The target is the catalytic subunit of molybdopterin synthase from Ectothiorhodospira: MTVVLHSDPLEPFSLVSEHERGLAPGSFGACALFVGTMRDFNDGEIVTGMTLEHYPGMTERELALIEDDARTRWPIQDSLIGHRVGRIEPGQPIVVVAAWSAHRQAAFEACQFLMEALKERAPLWKQEALEDGGRRWVSPSPNPSHQGGEGL

The starting design is a 63-residue minibinder: GLLMYDFIVHYKEDGRKQEAPLRVYGESLEEMVEYLKVFLREKLGLSEKEVEEIVEEFLEAVR

Modelled complex:
């Protein structure tokens, strides 16, 4: 179980690959992963950047509880959450989530749970920068898995 | 896990009314209030008077 908040640009596939290298060979049969990237639009407006802030200690604690929840529900070998904080530009990765399991069903389901729970429960403050120089604080996502402008 | 409460902060910036939607987190009401205060001070830069007023609004809302 690994939760990392990154103030530098994420390298999602390197993070997943490096983490997997530390697992016992043959101990898993599947890895499911999700990479969320920043889009250049939201709610019909062009988004030129965003800043993600976190509440130190509280965010990490909640992400760890989310991973513990996944382990109680699915027989996963391990999981990974890497999340960007600070200033993010369009096209840059925001988050990577991965789950390793003996079989693909558990890997997919745990990965989806981790992503949905992260989006709902992680204490993060988000401010978007708009093309006209304006800024706005983004509403929490009250309805997880709705398609929309959020991207996560 | 954490308790959560969705709250819209209404404040003024450069004489203009602004809104900041926020999910307030904490293991207790006291921690939720501290979470809100940090946001108001550190991210919105509000005066202590404004912070106190908004915290009172939050406490009324969660009752």
């Amino acid at each position: 179980m690994t939760v990392v908040l990154h103030s530098d640009p994420l390298e999602p596939f390197s993070l997943v690959s490096e983490h997997e290298r530390g697992l016992a060979p043959g101990s898993f049969g599947a890895c499911a992963l999700f990479v969320g990237t920043m889009r250049d639009f939201n709610d019909g407006e062009i988004v030129t950047g965003m800043t993600l802030e976190h509440y130190p200690g509280m965010t990490e604690r909640e992400l760890a509880l989310i991973e513990d929840d996944a382990r109680t529900r699915w027989p996963i070998q391990d999981s990974l959450i890497g999340h960007r904080v600070g200033r993010i530009e369009p096209g840059q990765p925001i988050v990577v989530v991965a789950a390793w399991s003996a079989h693909r069903q558990a890997a997919f389901e745990a990965c989806q749970f981790l992503m949905e729970a992260l989006k709902e429960r992680a204490p993060l403050w988000k401010q978007e920068a708009l093309e006209d120089g304006g800024r706005r604080w983004v509403s929490p996502s009250p309805n997880p898995s709705h398609q929309g402008g959020e991207g996560l | 896990g954490l308790l959560m409460y969705d709250f819209i902060v209404h404040y003024k910036e450069d004489g203009r009314k602004q809104e900041a939607p926020l999910r307030v987190y904490g293991e207790s009401l006291e921690e939720m209030v501290e979470y809100l205060k940090v946001f108001l001070r550190e991210k919105l830069g509000l005066s202590e008077k404004e912070v106190e007023e908004i915290v009172e609004e939050f406490l009324e809302a969660v009752r």

The site on the target includes a helix bearing Met58, Arg61 and Glu62, the stretch from Glu120 to Pro123, and an aromatic patch of Tyr55, Trp125 and Trp137 near Glu53. Below, residues numbered under 50 are the binder's and the rest are the target's. Each candidate is compared with the parent, the best design so far. Every structure, and every gain, loss or tie in binding, is a computational estimate rather than a measurement.

## Candidate 1

Given Tyr25 to Gln, Lys43 to Asn and Leu44 to Ile, the model expects essentially unaltered binding. On the second strand, Gln25 still touches Pro123 and hydrogen-bonds to the backbone of Arg121 instead of Ala122. In the first helix, Asn43 keeps lysine's packing without its salt bridge to Glu53, and Ile44 leaves Trp137. A new hydrogen bond from Tyr11 to Trp137 may help compensate. The starting design remains the parent.

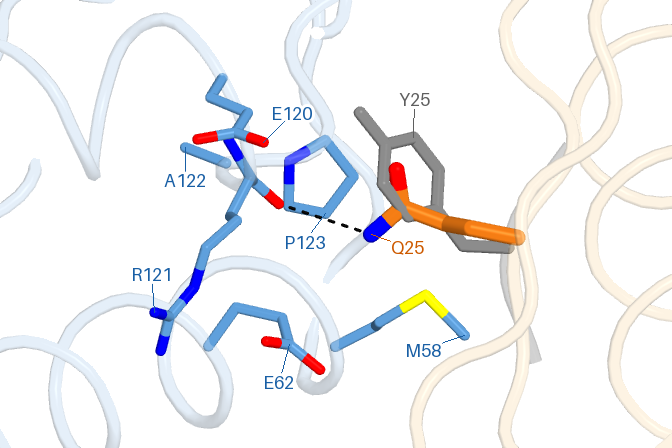
Tyr25 to Gln near target Arg121, Ala122 and Pro123, with the old side chain gray, the new one orange and target residues blue. Each close-up shows one of several predicted models, with close polar atoms joined by dashes; the text counts only contacts that most of the models share.

## Candidate 2

With Leu2 to Met, Pro21 to Leu and Leu22 to Asp, predicted binding weakens sharply. In the parent, these residues touch Met58 and Glu62, Trp137 and Ser139, and Trp125, respectively. No reliable complex emerges, so we can only suspect that a carboxylate is a poor substitute for leucine against tryptophan.

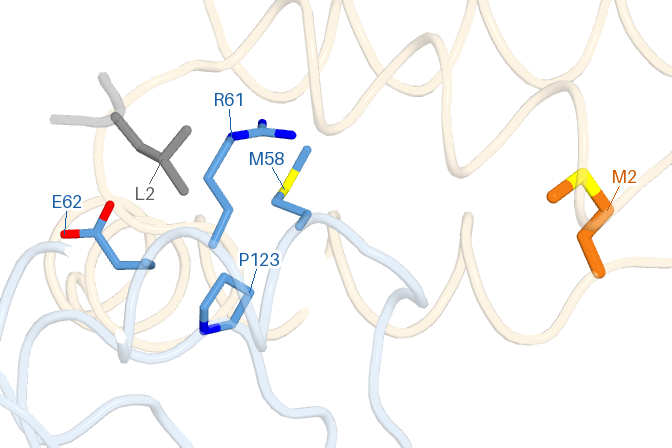
Leu2 to Met, overlaid on the parent's pose, near target Met58 and Glu62.

## Candidate 3

With Pro21 to Arg, Tyr25 to Phe and Glu34 to Pro installed, the binder is predicted to be far inferior. Its placement is uncertain. Pro21 and Tyr25 both pack against the target in the parent, while Glu34 only grazes Tyr55. Proline at 34 could disrupt the first helix, but no change is isolated.

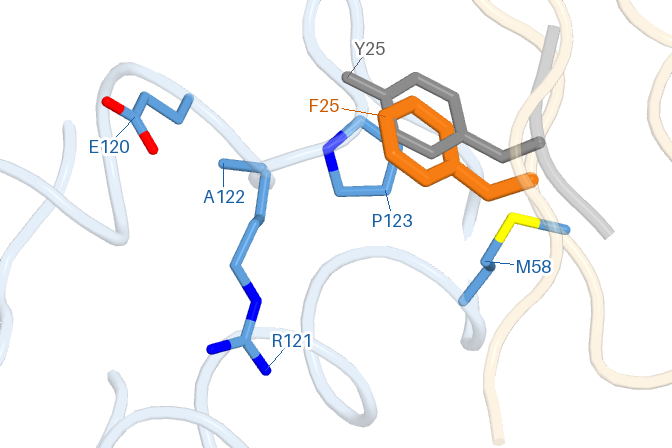
Tyr25 to Phe near target Arg121, Ala122 and Pro123.

## Candidate 4

Following Tyr25 to Val, Glu27 to Asp and Lys43 to Pro, the binder is expected to bind about as strongly as before. Val25 trades the Arg121 to Pro123 stretch for Met58, and Asp27 preserves the salt bridge to Arg61. Pro43 loses Glu53 but still lies against both tryptophans, again suggesting that this parent can spare the Glu53 salt bridge. The changes are not kept.

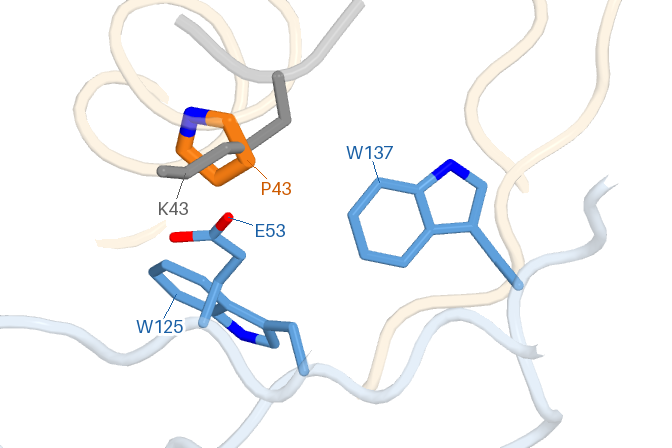
Lys43 to Pro near target Glu53, Trp125 and Trp137.

## Candidate 5

Given Tyr11 to Asn, Glu31 to Asp and Tyr35 to Arg, the model expects greatly diminished binding. It cannot place the binder with confidence. The parent's Glu31 pairs with Arg61, and Tyr35 nestles among Tyr55, Met58, Pro123 and Trp125, hydrogen-bonding to the last. Putting a charge in that largely nonpolar setting is a plausible contributor.

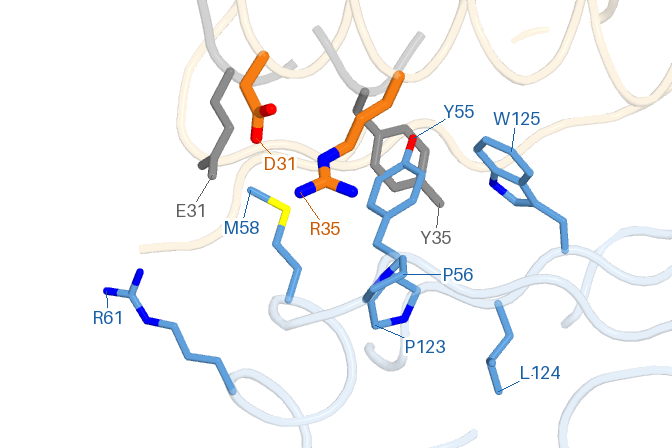
Tyr35 to Arg and Glu31 to Asp near target Tyr55, Met58, Arg61 and Trp125.

## Candidate 6

With Met4 to Asp, predicted binding holds roughly steady. Methionine on the first strand rests on Arg121, whereas aspartate forms no salt bridge there and only brushes Asn143 and His146. This contact seems to matter little in the parent, which is retained.

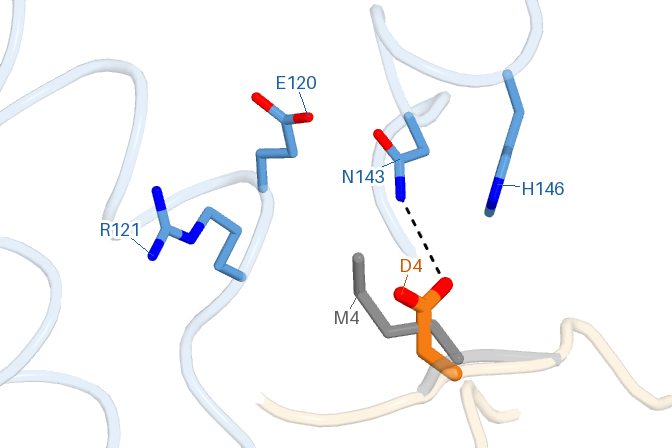
Met4 to Asp near target Arg121, Asn143 and His146.

## Candidate 7

With Tyr25 to Asp, Glu34 to Arg and Phe39 to Arg installed, the model predicts a much poorer binder. No dependable pose results. Two aromatic rings give way to charges, probably a bad trade: Tyr25 had covered Arg121 to Pro123, and Phe39, in the first helix, had touched both tryptophans.

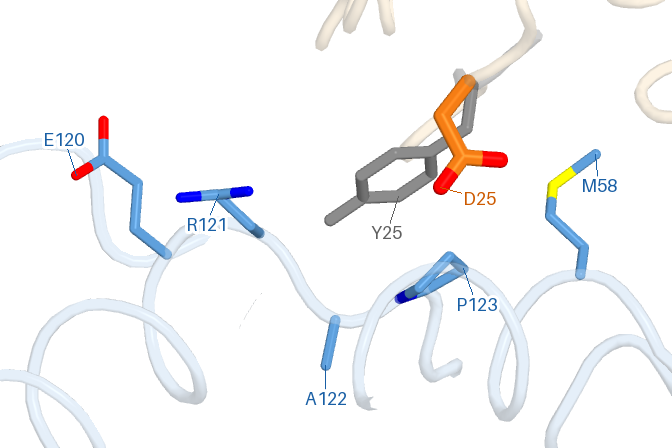
Tyr25 to Asp, overlaid on the parent's pose, near target Arg121, Ala122 and Pro123.

## Candidate 8

Following Arg23 to Glu, Tyr25 to Thr and Tyr35 to Phe, the binder is expected to bind far more weakly. Its position is unresolved. Each original residue makes a hydrogen bond: Arg23 to the Glu120 backbone, Tyr25 to the Ala122 backbone and Tyr35 to Trp125. Disturbing them together may be too costly.

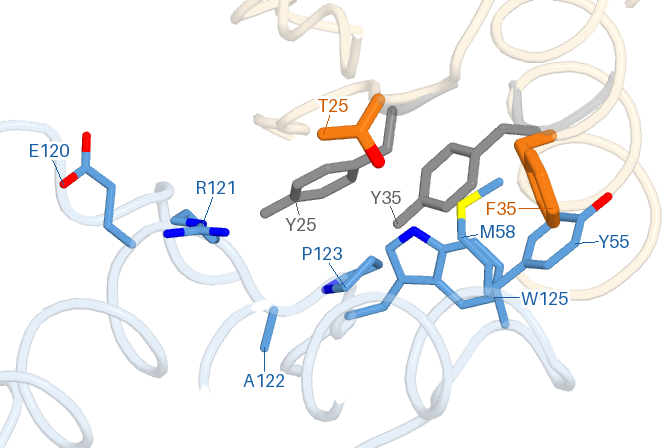
Tyr35 to Phe and Tyr25 to Thr, overlaid on the parent's pose, near target Ala122, Pro123 and Trp125.

## Candidate 9

Given Glu27 to Tyr, the model expects greatly improved binding. This loop residue exchanges a salt bridge with Arg61 for packing against it and a hydrogen bond to Glu62. Tyrosine plausibly suits the helix because its ring can lie along arginine while its hydroxyl donates to a carboxylate. Glu31 also loses its bridge to Arg61, while Leu2 gains Arg121, Met4 gains Glu120 and Val38 gains Trp125. This candidate becomes the parent.

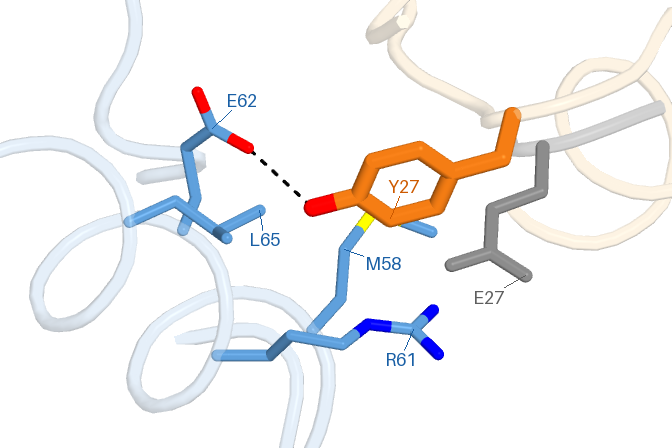
Glu27 to Tyr near target Arg61, Glu62 and Leu65.

## Candidate 10

With Tyr25 to Val, Lys37 to Ala and Lys49 to Glu, predicted binding weakens greatly. Tyr25 in this parent hydrogen-bonds to the backbones of Glu120 and Ala122; valine retains only packing on Pro123. Neither lysine has a lasting target contact. Yet candidate 4 tolerated Val25, so its cost may depend on context, or the lysine changes may act indirectly.

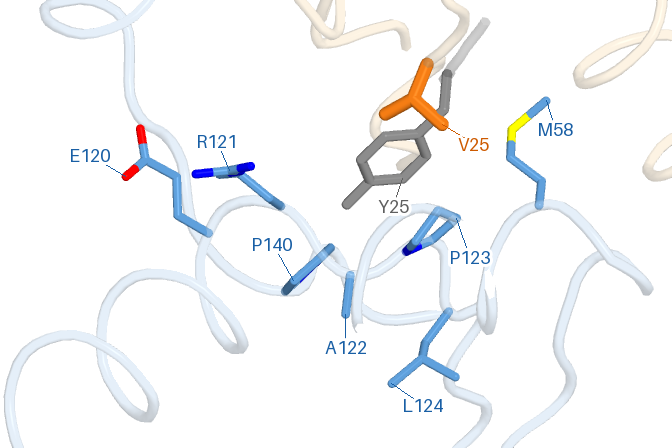
Tyr25 to Val near target Glu120, Ala122 and Pro123.

## Candidate 11

With Glu34 to Asn installed, the model predicts a roughly equivalent binder. Both side chains only skim Tyr55, so the charge at this helix position appears unimportant. The parent stands.

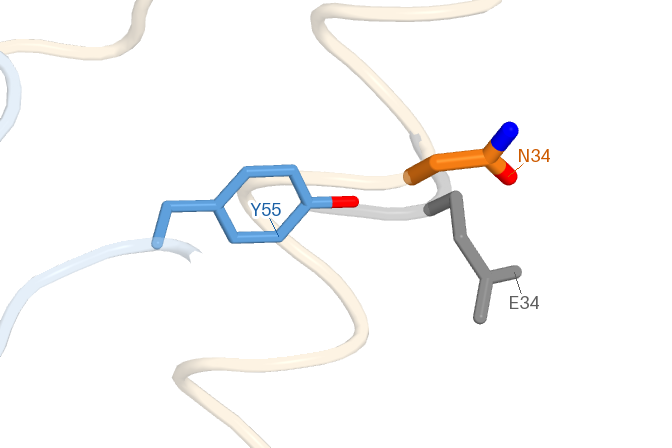
Glu34 to Asn near target Tyr55.

## Candidate 12

Following Asp6 to Asn, Leu22 to Glu and Arg23 to Ala, the binder is expected to bind much more weakly. No convincing complex forms. Asp6 and Leu22 have little or no contact in this parent, but Arg23 engages the Glu120 backbone and Pro140. Its truncation is one suspect; the new charge at 22 is another.

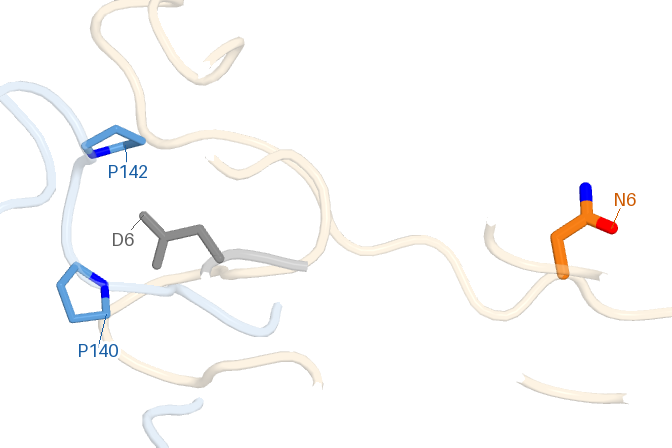
Asp6 to Asn, overlaid on the parent's pose, near target Pro140 and Pro142.

## Candidate 13

Given Ala20 to Lys, the model expects severely diminished binding. Alanine on the second strand sits against Trp137, while lysine finds no stable partner. Pro21 and Leu44 lose Trp137 too. This single change suggests that a long, charged side chain spoils the close fit around that ring.

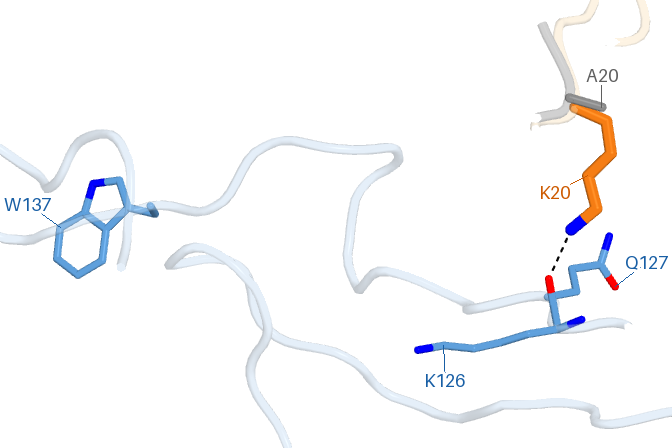
Ala20 to Lys near target Lys126, Gln127 and Trp137.

## Candidate 14

With Tyr27 to Phe, Glu34 to Gln and Phe39 to Leu, predicted binding falls steeply. The pose is too uncertain to read. Phe27 lacks the hydroxyl available to Glu62, and Leu39 offers the tryptophans less surface than a ring. Either could matter.

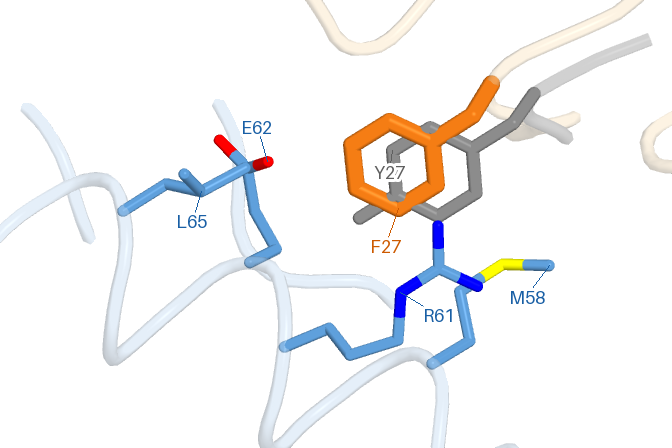
Tyr27 to Phe near target Arg61 and Glu62.

## Candidate 15

With Leu44 to Gln installed, the binder is predicted to be inferior. Leucine packs against Trp137, glutamine hardly reaches it, and Arg23 loses Pro140. A nonpolar side chain seems preferable, although Ile44 lost the same contact in candidate 1 without an overall penalty.

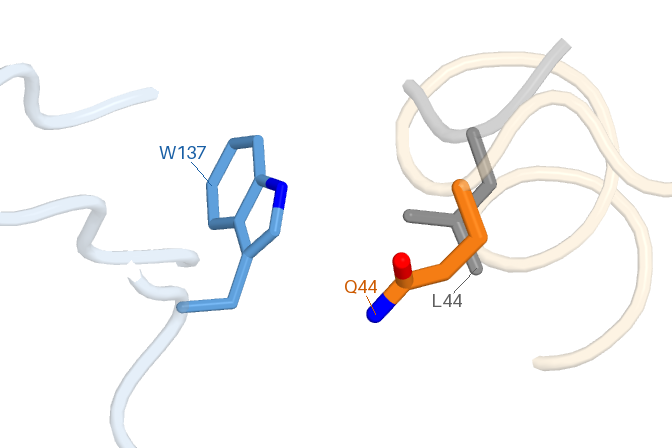
Leu44 to Gln near target Trp137.

## Candidate 16

Following Met4 to Ile, Tyr27 to Glu and Lys43 to Ala, the binder is expected to bind far more weakly. The pose shifts: Ile4 leaves Glu120 and Arg121, Glu27 finds no partner, and Ala43 keeps its packing but has no salt bridge. Since this reverses candidate 9's change, losing Tyr27 probably contributes.

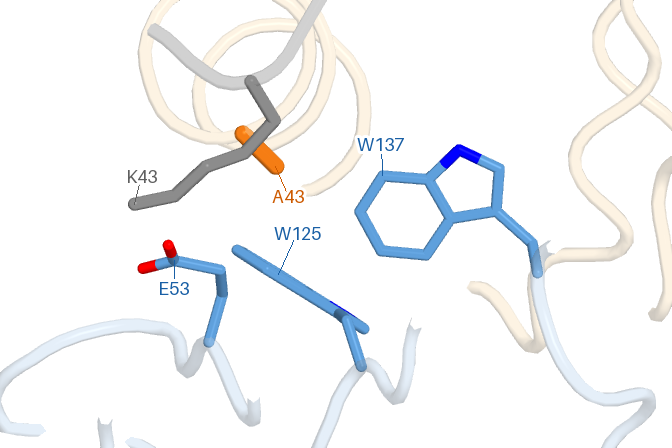
Lys43 to Ala near target Glu53, Trp125 and Trp137.

## Candidate 17

Given Asp6 to Ala, Leu22 to Val and Tyr27 to His, the model expects much diminished binding. Ala6 and Val22 make only glancing contacts. His27 still hydrogen-bonds to Glu62 but no longer packs against Arg61, while Met4 loses its contacts and Tyr25 its bond to Ala122. The Glu62 bond alone seems insufficient.

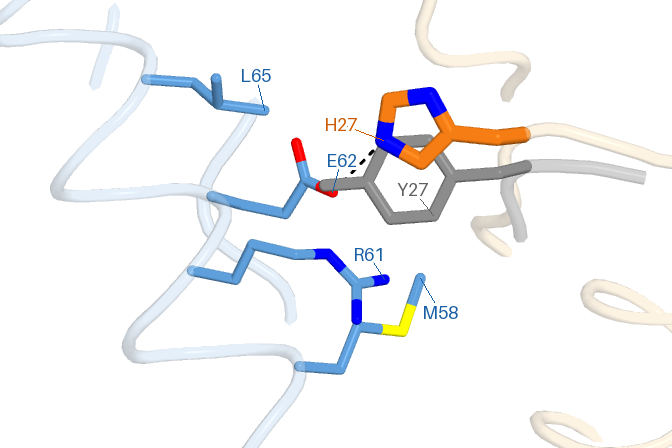
Tyr27 to His near target Arg61 and Glu62.

## Candidate 18

With Leu2 to Ile, Ile8 to Met and Lys49 to Ala, predicted binding improves. In the N-terminal loop, Ile2 touches Glu62 and Arg121 just as leucine did. Positions 8, on the first strand, and 49, in the second helix, stay off the target, so the contacts do not explain the gain. All three changes are kept.

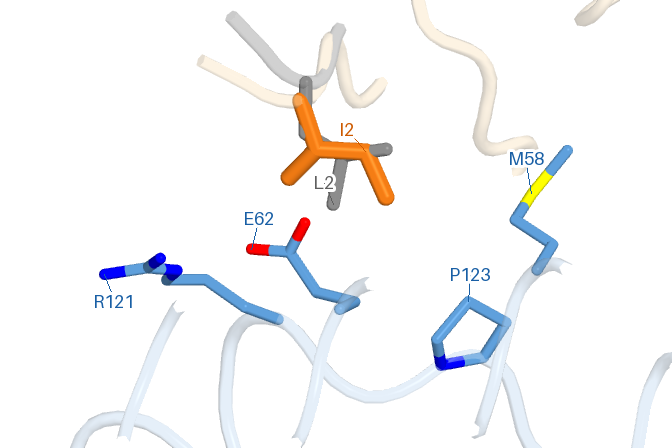
Leu2 to Ile near target Glu62 and Arg121.

## The resulting design

Candidate 18 is the best overall, with a confidently modelled interface and far better predicted binding than the start. It carries Leu2 to Ile, Ile8 to Met, Glu27 to Tyr and Lys49 to Ala.

Its sequence is: GILMYDFMVHYKEDGRKQEAPLRVYGYSLEEMVEYLKVFLREKLGLSEAEVEEIVEEFLEAVR

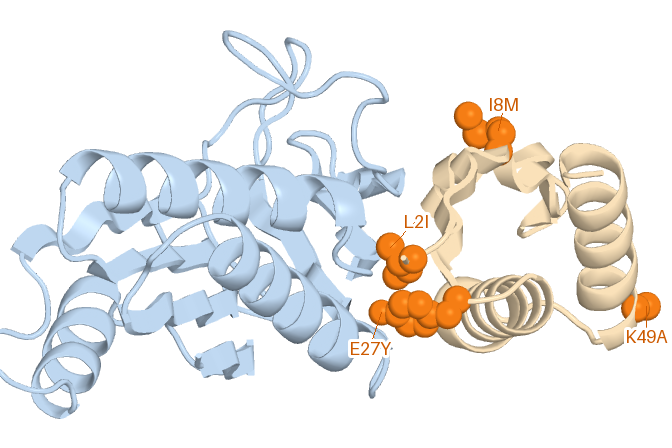
The final complex, with the target pale blue, the binder pale orange and side chains that differ from the start as orange spheres.

The predictions most clearly favor tyrosine at binder position 27, packing against target Arg61 and Leu65 and hydrogen-bonding to Glu62. Around target Trp137, they favor small Ala20 over lysine and nonpolar Leu44 over glutamine.

Other preferences rest on contacts and combined changes, so they are less certain. Tyr35 and Phe39 supply rings for the aromatic patch, supported by Val38 and Pro21. Arg23 and Tyr25 hydrogen-bond to the target backbone at Glu120 and Ala122, though the starting design tolerated substitutes at 25. Ile2 and Met4 add packing against Arg121. Position 34 accepts a neutral amide, and the salt bridge from Lys43 appears dispensable, at least in the starting design.

The predictions argue against bulky charge at 20 and against giving up Tyr27. More tentatively, they discourage acids at 22, removal of Arg23, and charged replacements for the rings at 25, 35 and 39.